Designing a minibinder against a DUF211 domain-containing protein

A histidine on a beta strand, able both to hydrogen bond and to lie against nonpolar side chains, marks the site considered here. It belongs to the target, a DUF211 domain-containing protein from Candidatus Nanohaloarchaeota archaeon SVXNc. All structures and binding outcomes below come from computational prediction rather than measurement.

The target sequence is: MSKLRRVVLDVLKPHDPEILEFAQKTSELEGVKGTNTTLVENEKDVEKIKITVEGDGFSFEKVKETVENLGGSIHGIDQAICGERLVEEVSTPQD

The starting 69-residue minibinder is: NLFSKLSEEEKEEEKYKVNKVIVKLQGQKRKVEKAPASEKDKKVKEEQLELLDILIDLYREILEKIESN

The two are predicted to dock like this:
């Protein structure tokens, strides 16, 4: 099971709970430092949201379980970052 | 799962997107496998390959959920 520093999820959610609860519940996970949630599109029966989870070695499986327990369905992953040493070198932008 | 709330047109669009991502990830995996690596980069390469396998498996699971409604 991989430990992550960042993951960006594309999630379908029911209209309830609100996006704030997704951010709060994922931020409570061990190794998570913070979560950003953004409403992407509001559909008739579902909402499309983007969830960015950042931290110092959190479990992807626990994030996935949390999202699913709130009624969300993951339909994509836009980014995943693991490994502190290499990620820090890549994250030092020298354009 | 919420895929059952999508219309048939929406499900077909999602399946198309998911299949394209799987192909892209499989290609990226082959690139990582072929890249030469120093001793330090071998651990990073193994972690990247593990992550790519997890992502491919996740997208296959997503596809399965869409197809099963």
């Amino acid at each position: 099971m991989s430990k992550l520093r960042r993951v960006v999820l594309d999630v379908l959610k029911p209209h309830d709970p609100e996006i704030l609860e997704f951010a709060q519940k994922t931020s409570e996970l061990e190794g998570v430092k913070g979560t950003n949630t953004t409403l992407v599109e509001n559909e008739k029966d579902v909402e499309k949201i983007k969830i960015t989870v950042e931290g110092d070695g959190f479990s992807f499986e626990k994030v996935k379980e949390t999202v699913e327990n709130l009624g969300g369905s993951i339909h994509g992953i836009d980014q995943a970052i693991c490994g502190e040493r290499l990620v820090e070198e890549v994250s030092t932008p020298q354009d | 799962n919420l895929f059952s709330k999508l219309s048939e047109e929406e499900k077909e669009e999602e399946k198309y997107k998911v299949n394209k991502v799987i192909v892209k990830l499989q290609g990226q995996k082959r690139k990582v496998e072929k890249a030469p690596a120093s001793e330090k980069d071998k651990k990073v390469k193994e972690e990247q390959l593990e992550l790519l396998d997890i992502l491919i498996d996740l997208y296959r699971e997503i596809l399965e959920k869409i197809e099963s409604n």

The binder's opening loop lays Leu2, Phe3 and Leu6 against target Leu12, and its first helix offers Glu14 to that histidine, His75. Its second helix presents Leu51, Leu55, Leu58, Tyr59 and Ile62 to a largely nonpolar surface around target Ile77. Each mutant is made from, and compared with, the best design so far, called the parent sequence.

What does E10I+E61D+I62D do? Predicted binding is essentially unchanged, and the parent sequence stays. The binder sits differently, with no lasting contact from the new residues. Binder Glu10's likely repulsion from target Glu43 disappears, but so do binder Glu61's salt bridge to target Lys64 and Ile62's packing against target Ile74 and His75.

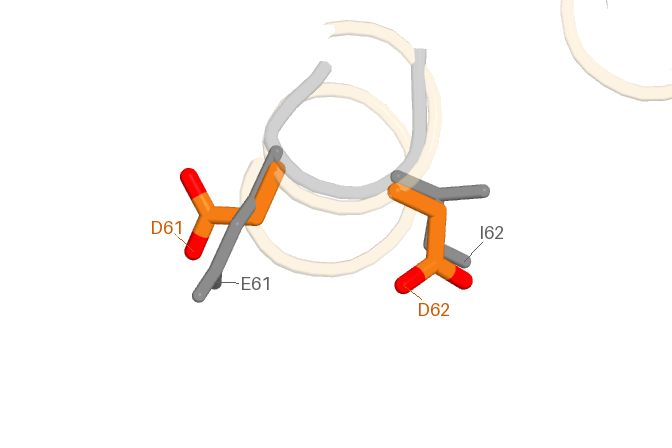
I62D and E61D, with the old binder overlaid on the new pose, in the colours used for all close-ups: old side chains gray, new ones orange and any target residues blue. Each close-up shows one of several predicted models, with close polar atoms joined by dashes; some don't hold up in repeat predictions, and the text doesn't count them.

What about I62H alone? Predicted binding is greatly reduced. The isoleucine rests on target Ile74 and His75, whereas the mutant cannot be placed reliably. A polar ring is probably a poor substitute for an aliphatic side chain here.

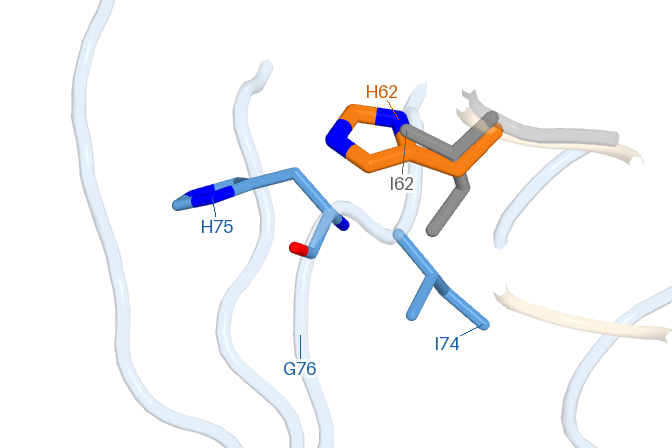
I62H beside target Ile74, His75 and Gly76.

How does L2Q+E50N+L51W+Y59H fare? The predicted effect is strongly negative, and no dependable arrangement emerges. In the parent sequence, Leu2 nestles among target Leu12, Lys13, Pro14 and Val46, Leu51 meets target Ala80, and Tyr59 hydrogen bonds to the backbone of target Ile77, while Glu50 is peripheral. Added polarity or bulk could upset any of the three main contacts.

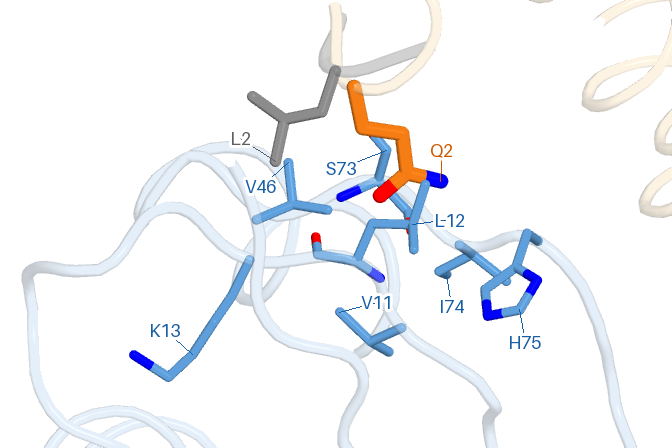
L2Q overlaid on the earlier pose, near target Leu12, Lys13, Val46 and Ser73.

What follows from L51E+L58Y+E61Q+K65R, all in the second helix? Predicted binding is sharply reduced, and the binder's position becomes uncertain. The mutations put a charge where the binder faced target Ala80, enlarge the residue lying against target Phe60, Lys64 and Ile77, and alter the salt bridge partners of target Lys64 and Glu68. Their effects cannot be separated.

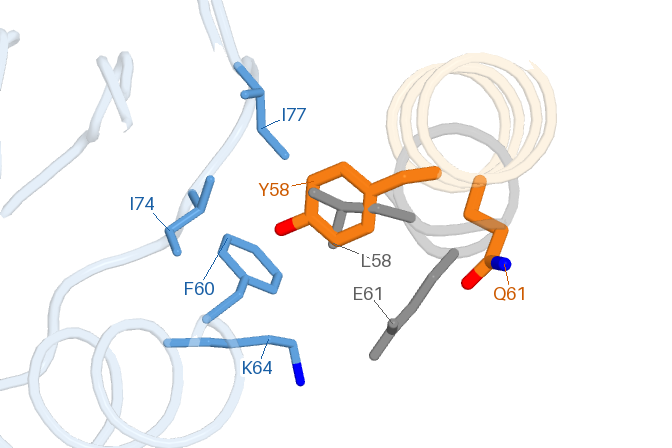
L58Y and E61Q with target Phe60, Lys64, Ile74 and Ile77.

And L55F, in the same helix? Predicted binding is improved, and this mutant becomes the parent sequence. Leucine reaches only target Ile77, but phenylalanine also reaches Phe60, Ala80 and Val90, suggesting that the ring fills this hydrophobic patch more completely. Binder Leu51 and Tyr59 gain packing against target Leu4 and Ile77 respectively, although binder Leu2 loses a backbone hydrogen bond to target Ser73.

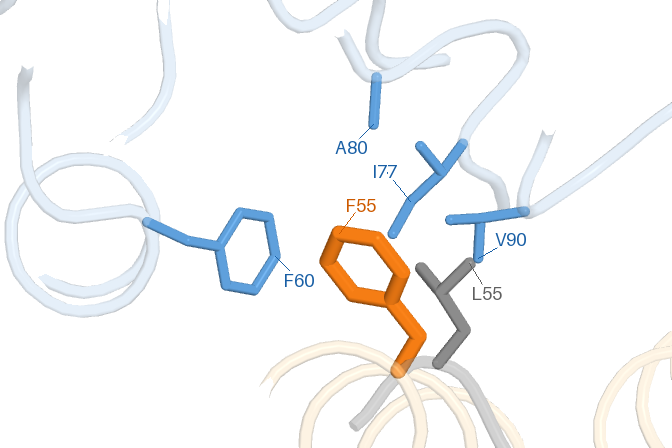
L55F with target Phe60, Ile77, Ala80 and Val90.

What happens with Q28L in the first helix? The predicted effect is negative. The glutamine hydrogen bonds to the backbone of target Glu89, which a leucine side chain cannot do. That loss may explain why the binder settles differently, leaving Leu28 without a partner.

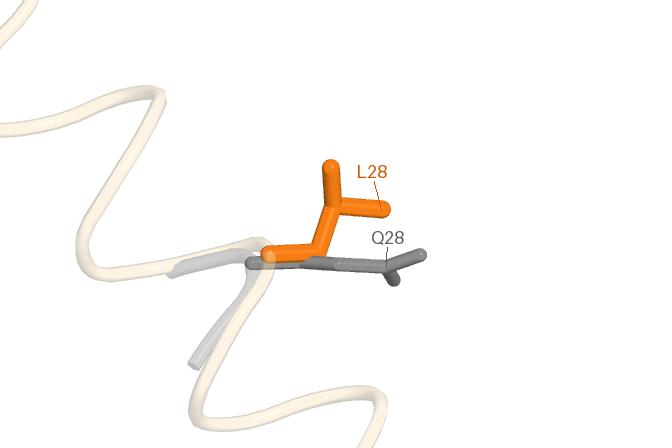
Q28L, with the old binder overlaid on the new pose.

How does that mutation behave within F3Y+Q28L+Q48S+D53N? Predicted binding is reduced here too. The binder repositions, and position 3 gives up its contacts with target Leu12, Ser73 and His75. Binder Gln48 and Asp53 have little or no contact to lose. Since Q28L is unfavorable alone, this says little about its companions.

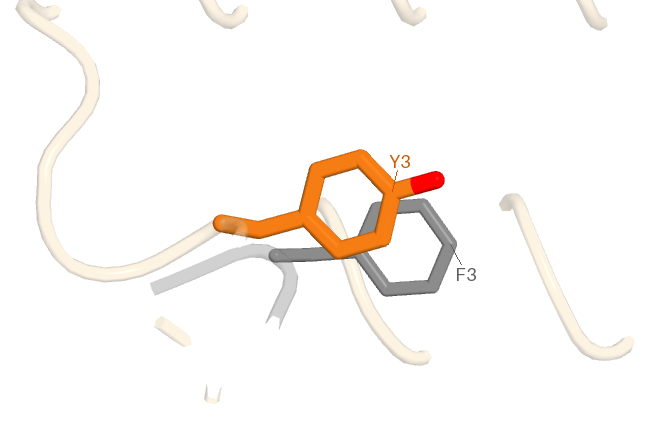
F3Y, with the old binder overlaid on the new pose.

Where does E10L+L51V+I62N lead? Its predicted effect is negative. In the parent sequence, Glu10 pairs with target Lys48 despite lying near Glu43, Leu51 touches target Ser2, Leu4 and Cys82, and Ile62 covers target Ile74 and His75. The mutant docks another way and keeps none of these, plausibly because it sacrifices both a charge pair and nonpolar surface.

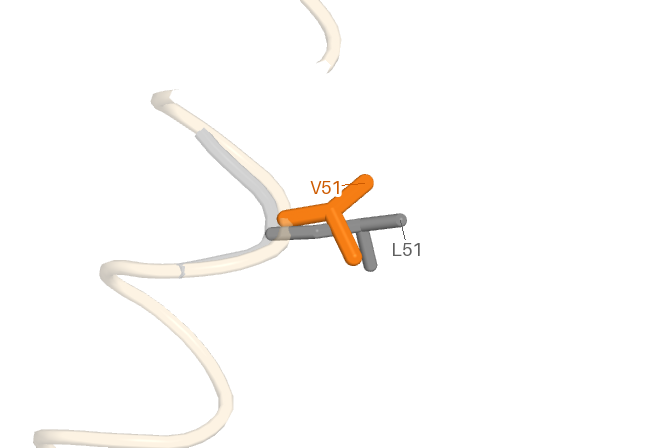
L51V, with the old binder overlaid on the new pose.

What comes of K20R+V21S+E50G? The predicted effect is positive, and all three mutations enter the parent sequence. Binder position 20 stays out of contact, Ser21 only brushes target Pro93, and Gly50 gives up the glutamate's contact with target Met1 and hydrogen bond to Ser2. These contacts do not explain the gain.

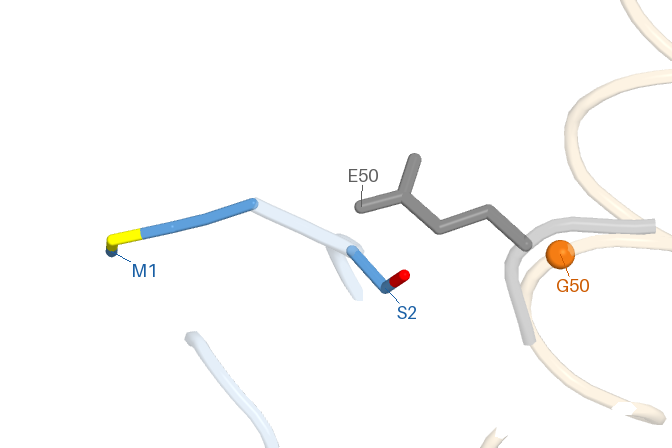
E50G beside target Met1 and Ser2.

What should we expect from E14K+L25V+D41N+F55L? Predicted binding is greatly reduced. The binder lies differently, losing Glu14's hydrogen bond to target His75 and Phe55's packing against target Phe60, Ile77 and Ala80. Binder Leu25 and Asp41 have little or no contact beforehand. Reversing L55F is a reasonable suspect, though it is not isolated here.

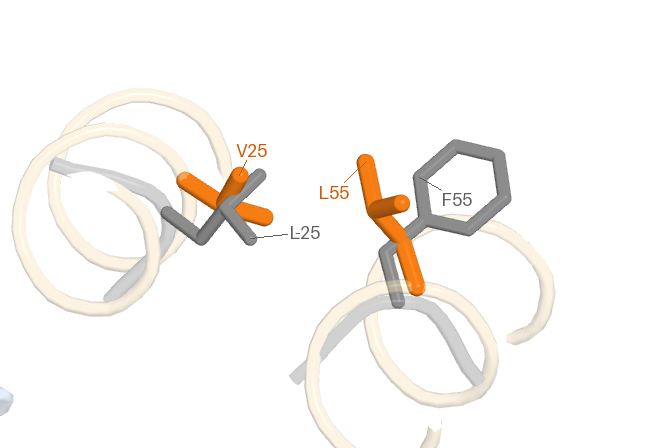
F55L and L25V, with the old binder overlaid on the new pose.

How about K5Y+E14I+K24Q? The predicted effect is strongly negative. Binder position 5 leaves target Asp45 and Val46, and position 14 leaves target His75. Position 24, previously skimming target Pro93 and Gln94, now hydrogen bonds to target Asp45. That new bond belongs to a rearranged complex and evidently does not make up for the losses.

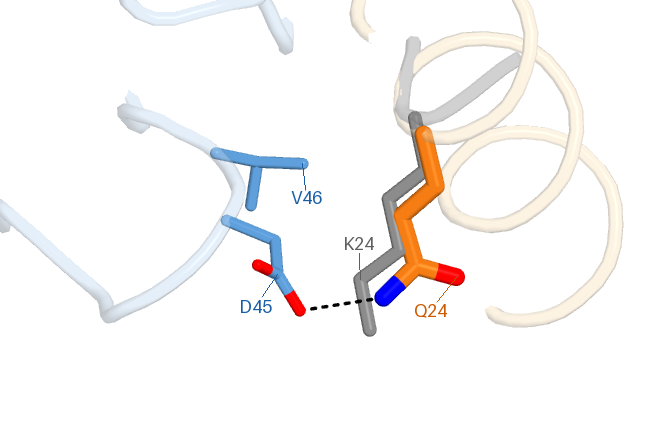
K24Q near target Asp45 and Val46, with the old binder overlaid on the new pose.

What does F3Y+E14K+S21I+V23G bring? Predicted binding is much reduced. Binder Tyr3 keeps target Leu12 and His75 but loses Ser73, Lys14 still hydrogen bonds to that histidine, and Ile21 only grazes the target. Such modest changes hardly explain the result. Glycine at position 23, away from the interface, might destabilize the first helix.

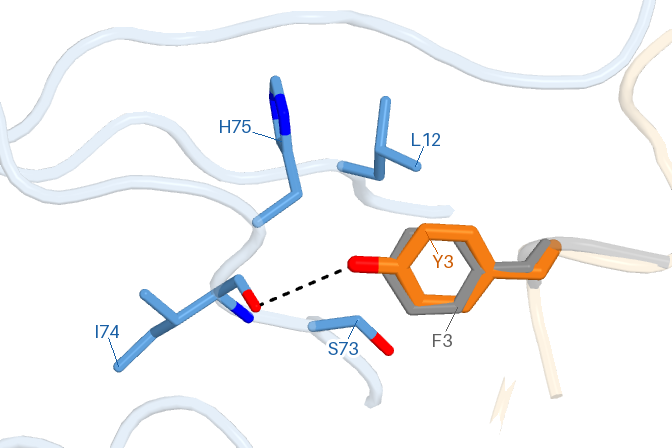
F3Y with target Leu12, Ser73, Ile74 and His75.

And F3Y+K5R+V18Y+L58F? Again the predicted effect is large and negative. Binder Phe58 keeps the leucine's neighbors and Tyr18 adds hydrogen bonds to target His75, but the opening loop loosens. Its Tyr3 loses target Leu12 and Ser73, Arg5 scarcely reaches target Asp45, and Leu2 releases target Lys13 and Val46. The loop's losses may outweigh the new bonds.

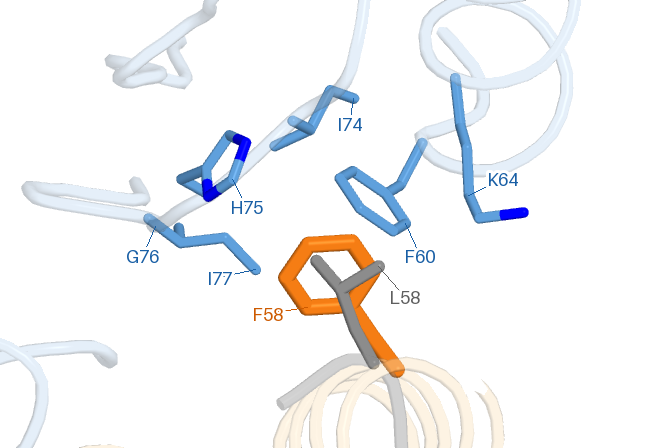
L58F with target Phe60, Lys64, Ile74 and Ile77.

What results from K5Y+E14I+K17R+I54Q? Predicted binding is improved, and all four join the parent sequence. Binder Tyr5 lies against target Asp45 and Val46, as the lysine did. Ile14 trades a hydrogen bond for packing against target His75, while Arg17 newly bonds to that residue's backbone. Position 54 moves from target Phe60 to target Glu61, and binder Leu6 gains contact with target Leu12, though Tyr59 loses its hydrogen bond to target Ile77. K5Y and E14I fared badly alongside K24Q, so context matters. Perhaps Arg17 supplies the polar contact that Ile14 gives up.

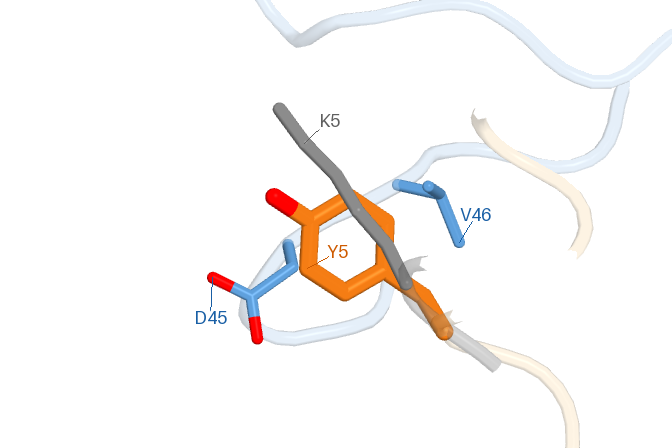
K5Y beside target Asp45 and Val46.

How does A37V+V44I+K65R compare? Predicted binding is about unchanged, so the parent sequence is kept. Binder Val37 and Ile44 make no persistent contact. Arg65 forms a salt bridge with target Glu68, which the lysine only skirts, but a charge pair at the rim may gain little in competition with water.

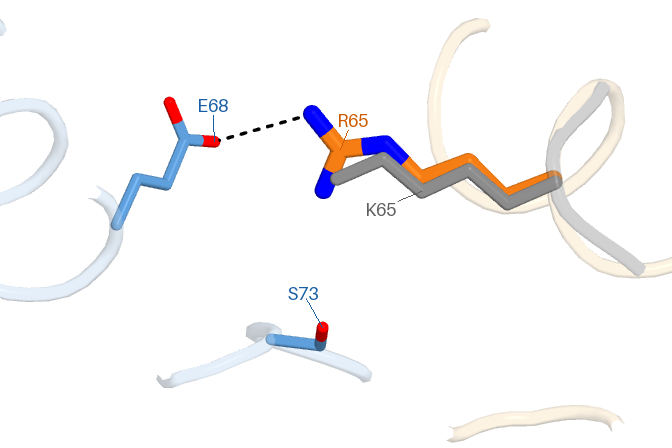
K65R with target Glu68 and Ser73.

What does shortening a side chain through E47D do? It leaves predicted binding effectively unchanged and is not carried forward. The aspartate rests against target Ser2, where the glutamate lightly touches Ser2 and Lys3. The charge is the same, and this small adjustment seems to matter little.

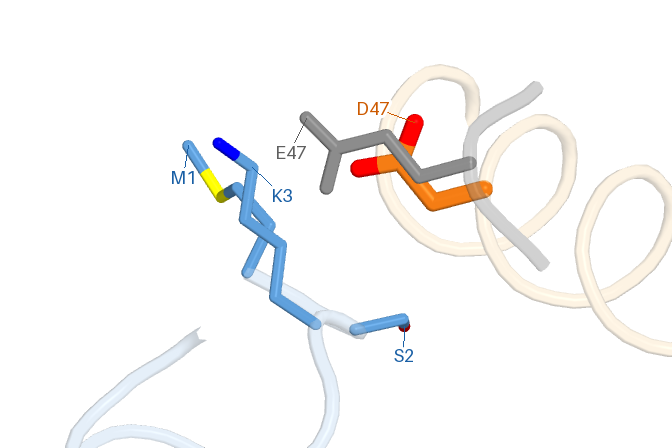
E47D near target Met1, Ser2 and Lys3.

What if G50E restores the original glutamate? The predicted effect is roughly neutral, and the parent sequence keeps glycine. Neither residue holds a contact with the target in this background. This hints that E50G did not drive the earlier gain alone, although the binder has changed since.

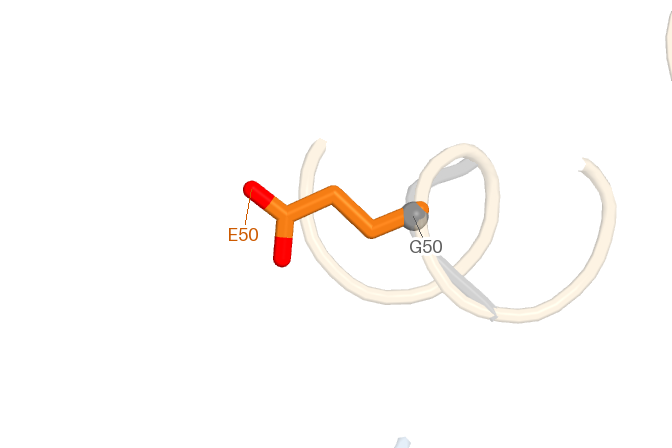
G50E, with no target residue near enough to draw.

What happens with Y5Q+E10P+Y59F? Predicted binding is severely reduced. Binder Gln5 keeps target Asp45 but loses Val46, Pro10 cannot pair with target Lys48, and Phe59 still meets target Ile77. The binder shifts and, despite some new contacts, Phe3 leaves target Leu12, Ser73 and His75. Proline may distort the first helix and displace the adjoining loop.

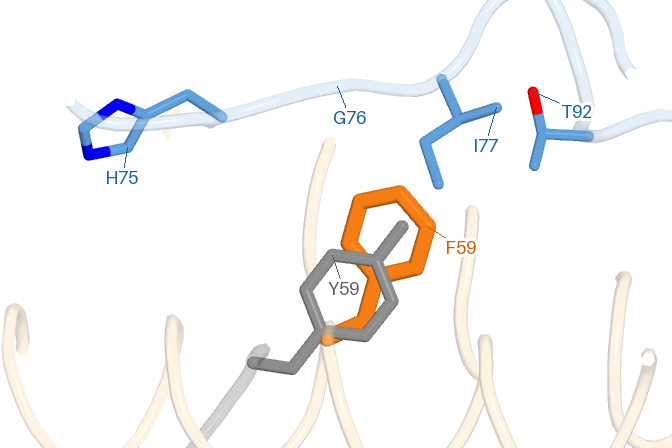
Y59F with target His75, Gly76, Ile77 and Thr92.

The best design overall carries K5Y+E14I+K17R+K20R+V21S+E50G+I54Q+L55F. Its predicted binding is greatly improved over the start, and its interface is modelled with confidence.

Its sequence is: NLFSYLSEEEKEEIKYRVNRSIVKLQGQKRKVEKAPASEKDKKVKEEQLGLLDQFIDLYREILEKIESN

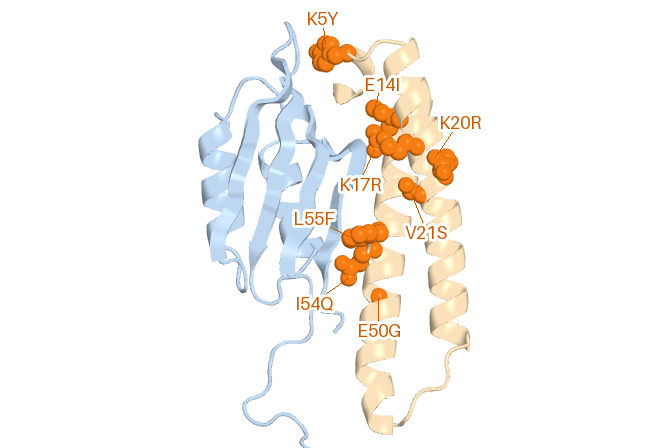
The final complex, with the target pale blue, the binder pale orange and side chains that differ from the start as orange spheres.

The predictions favor a binder with a hydrophobic helical face over target Phe60, Ile74, Ile77 and Ala80. Phenylalanine at binder position 55 has the clearest support, and isoleucine is much preferred to histidine at 62. Leu51, Leu58 and Tyr59 complete that face, with binder Glu61 pairing with target Lys64 beside it. The favored opening loop holds Leu2, Phe3 and Leu6 against target Leu12 and Tyr5 against target Asp45 and Val46. At target His75, the best combination offers nonpolar packing from Ile14 and a hydrogen bond from Arg17 to the histidine's backbone, though neither mutation is tested alone.

The predictions argue against making the hydrophobic face polar, replacing binder Gln28 with leucine, or loosening the opening loop. Tyrosine at position 3, and glycine or proline in the first helix, also deserve caution, although they appear only alongside other mutations. Binder positions 47, 50 and 65 look more forgiving, provided the central nonpolar contacts stay in place.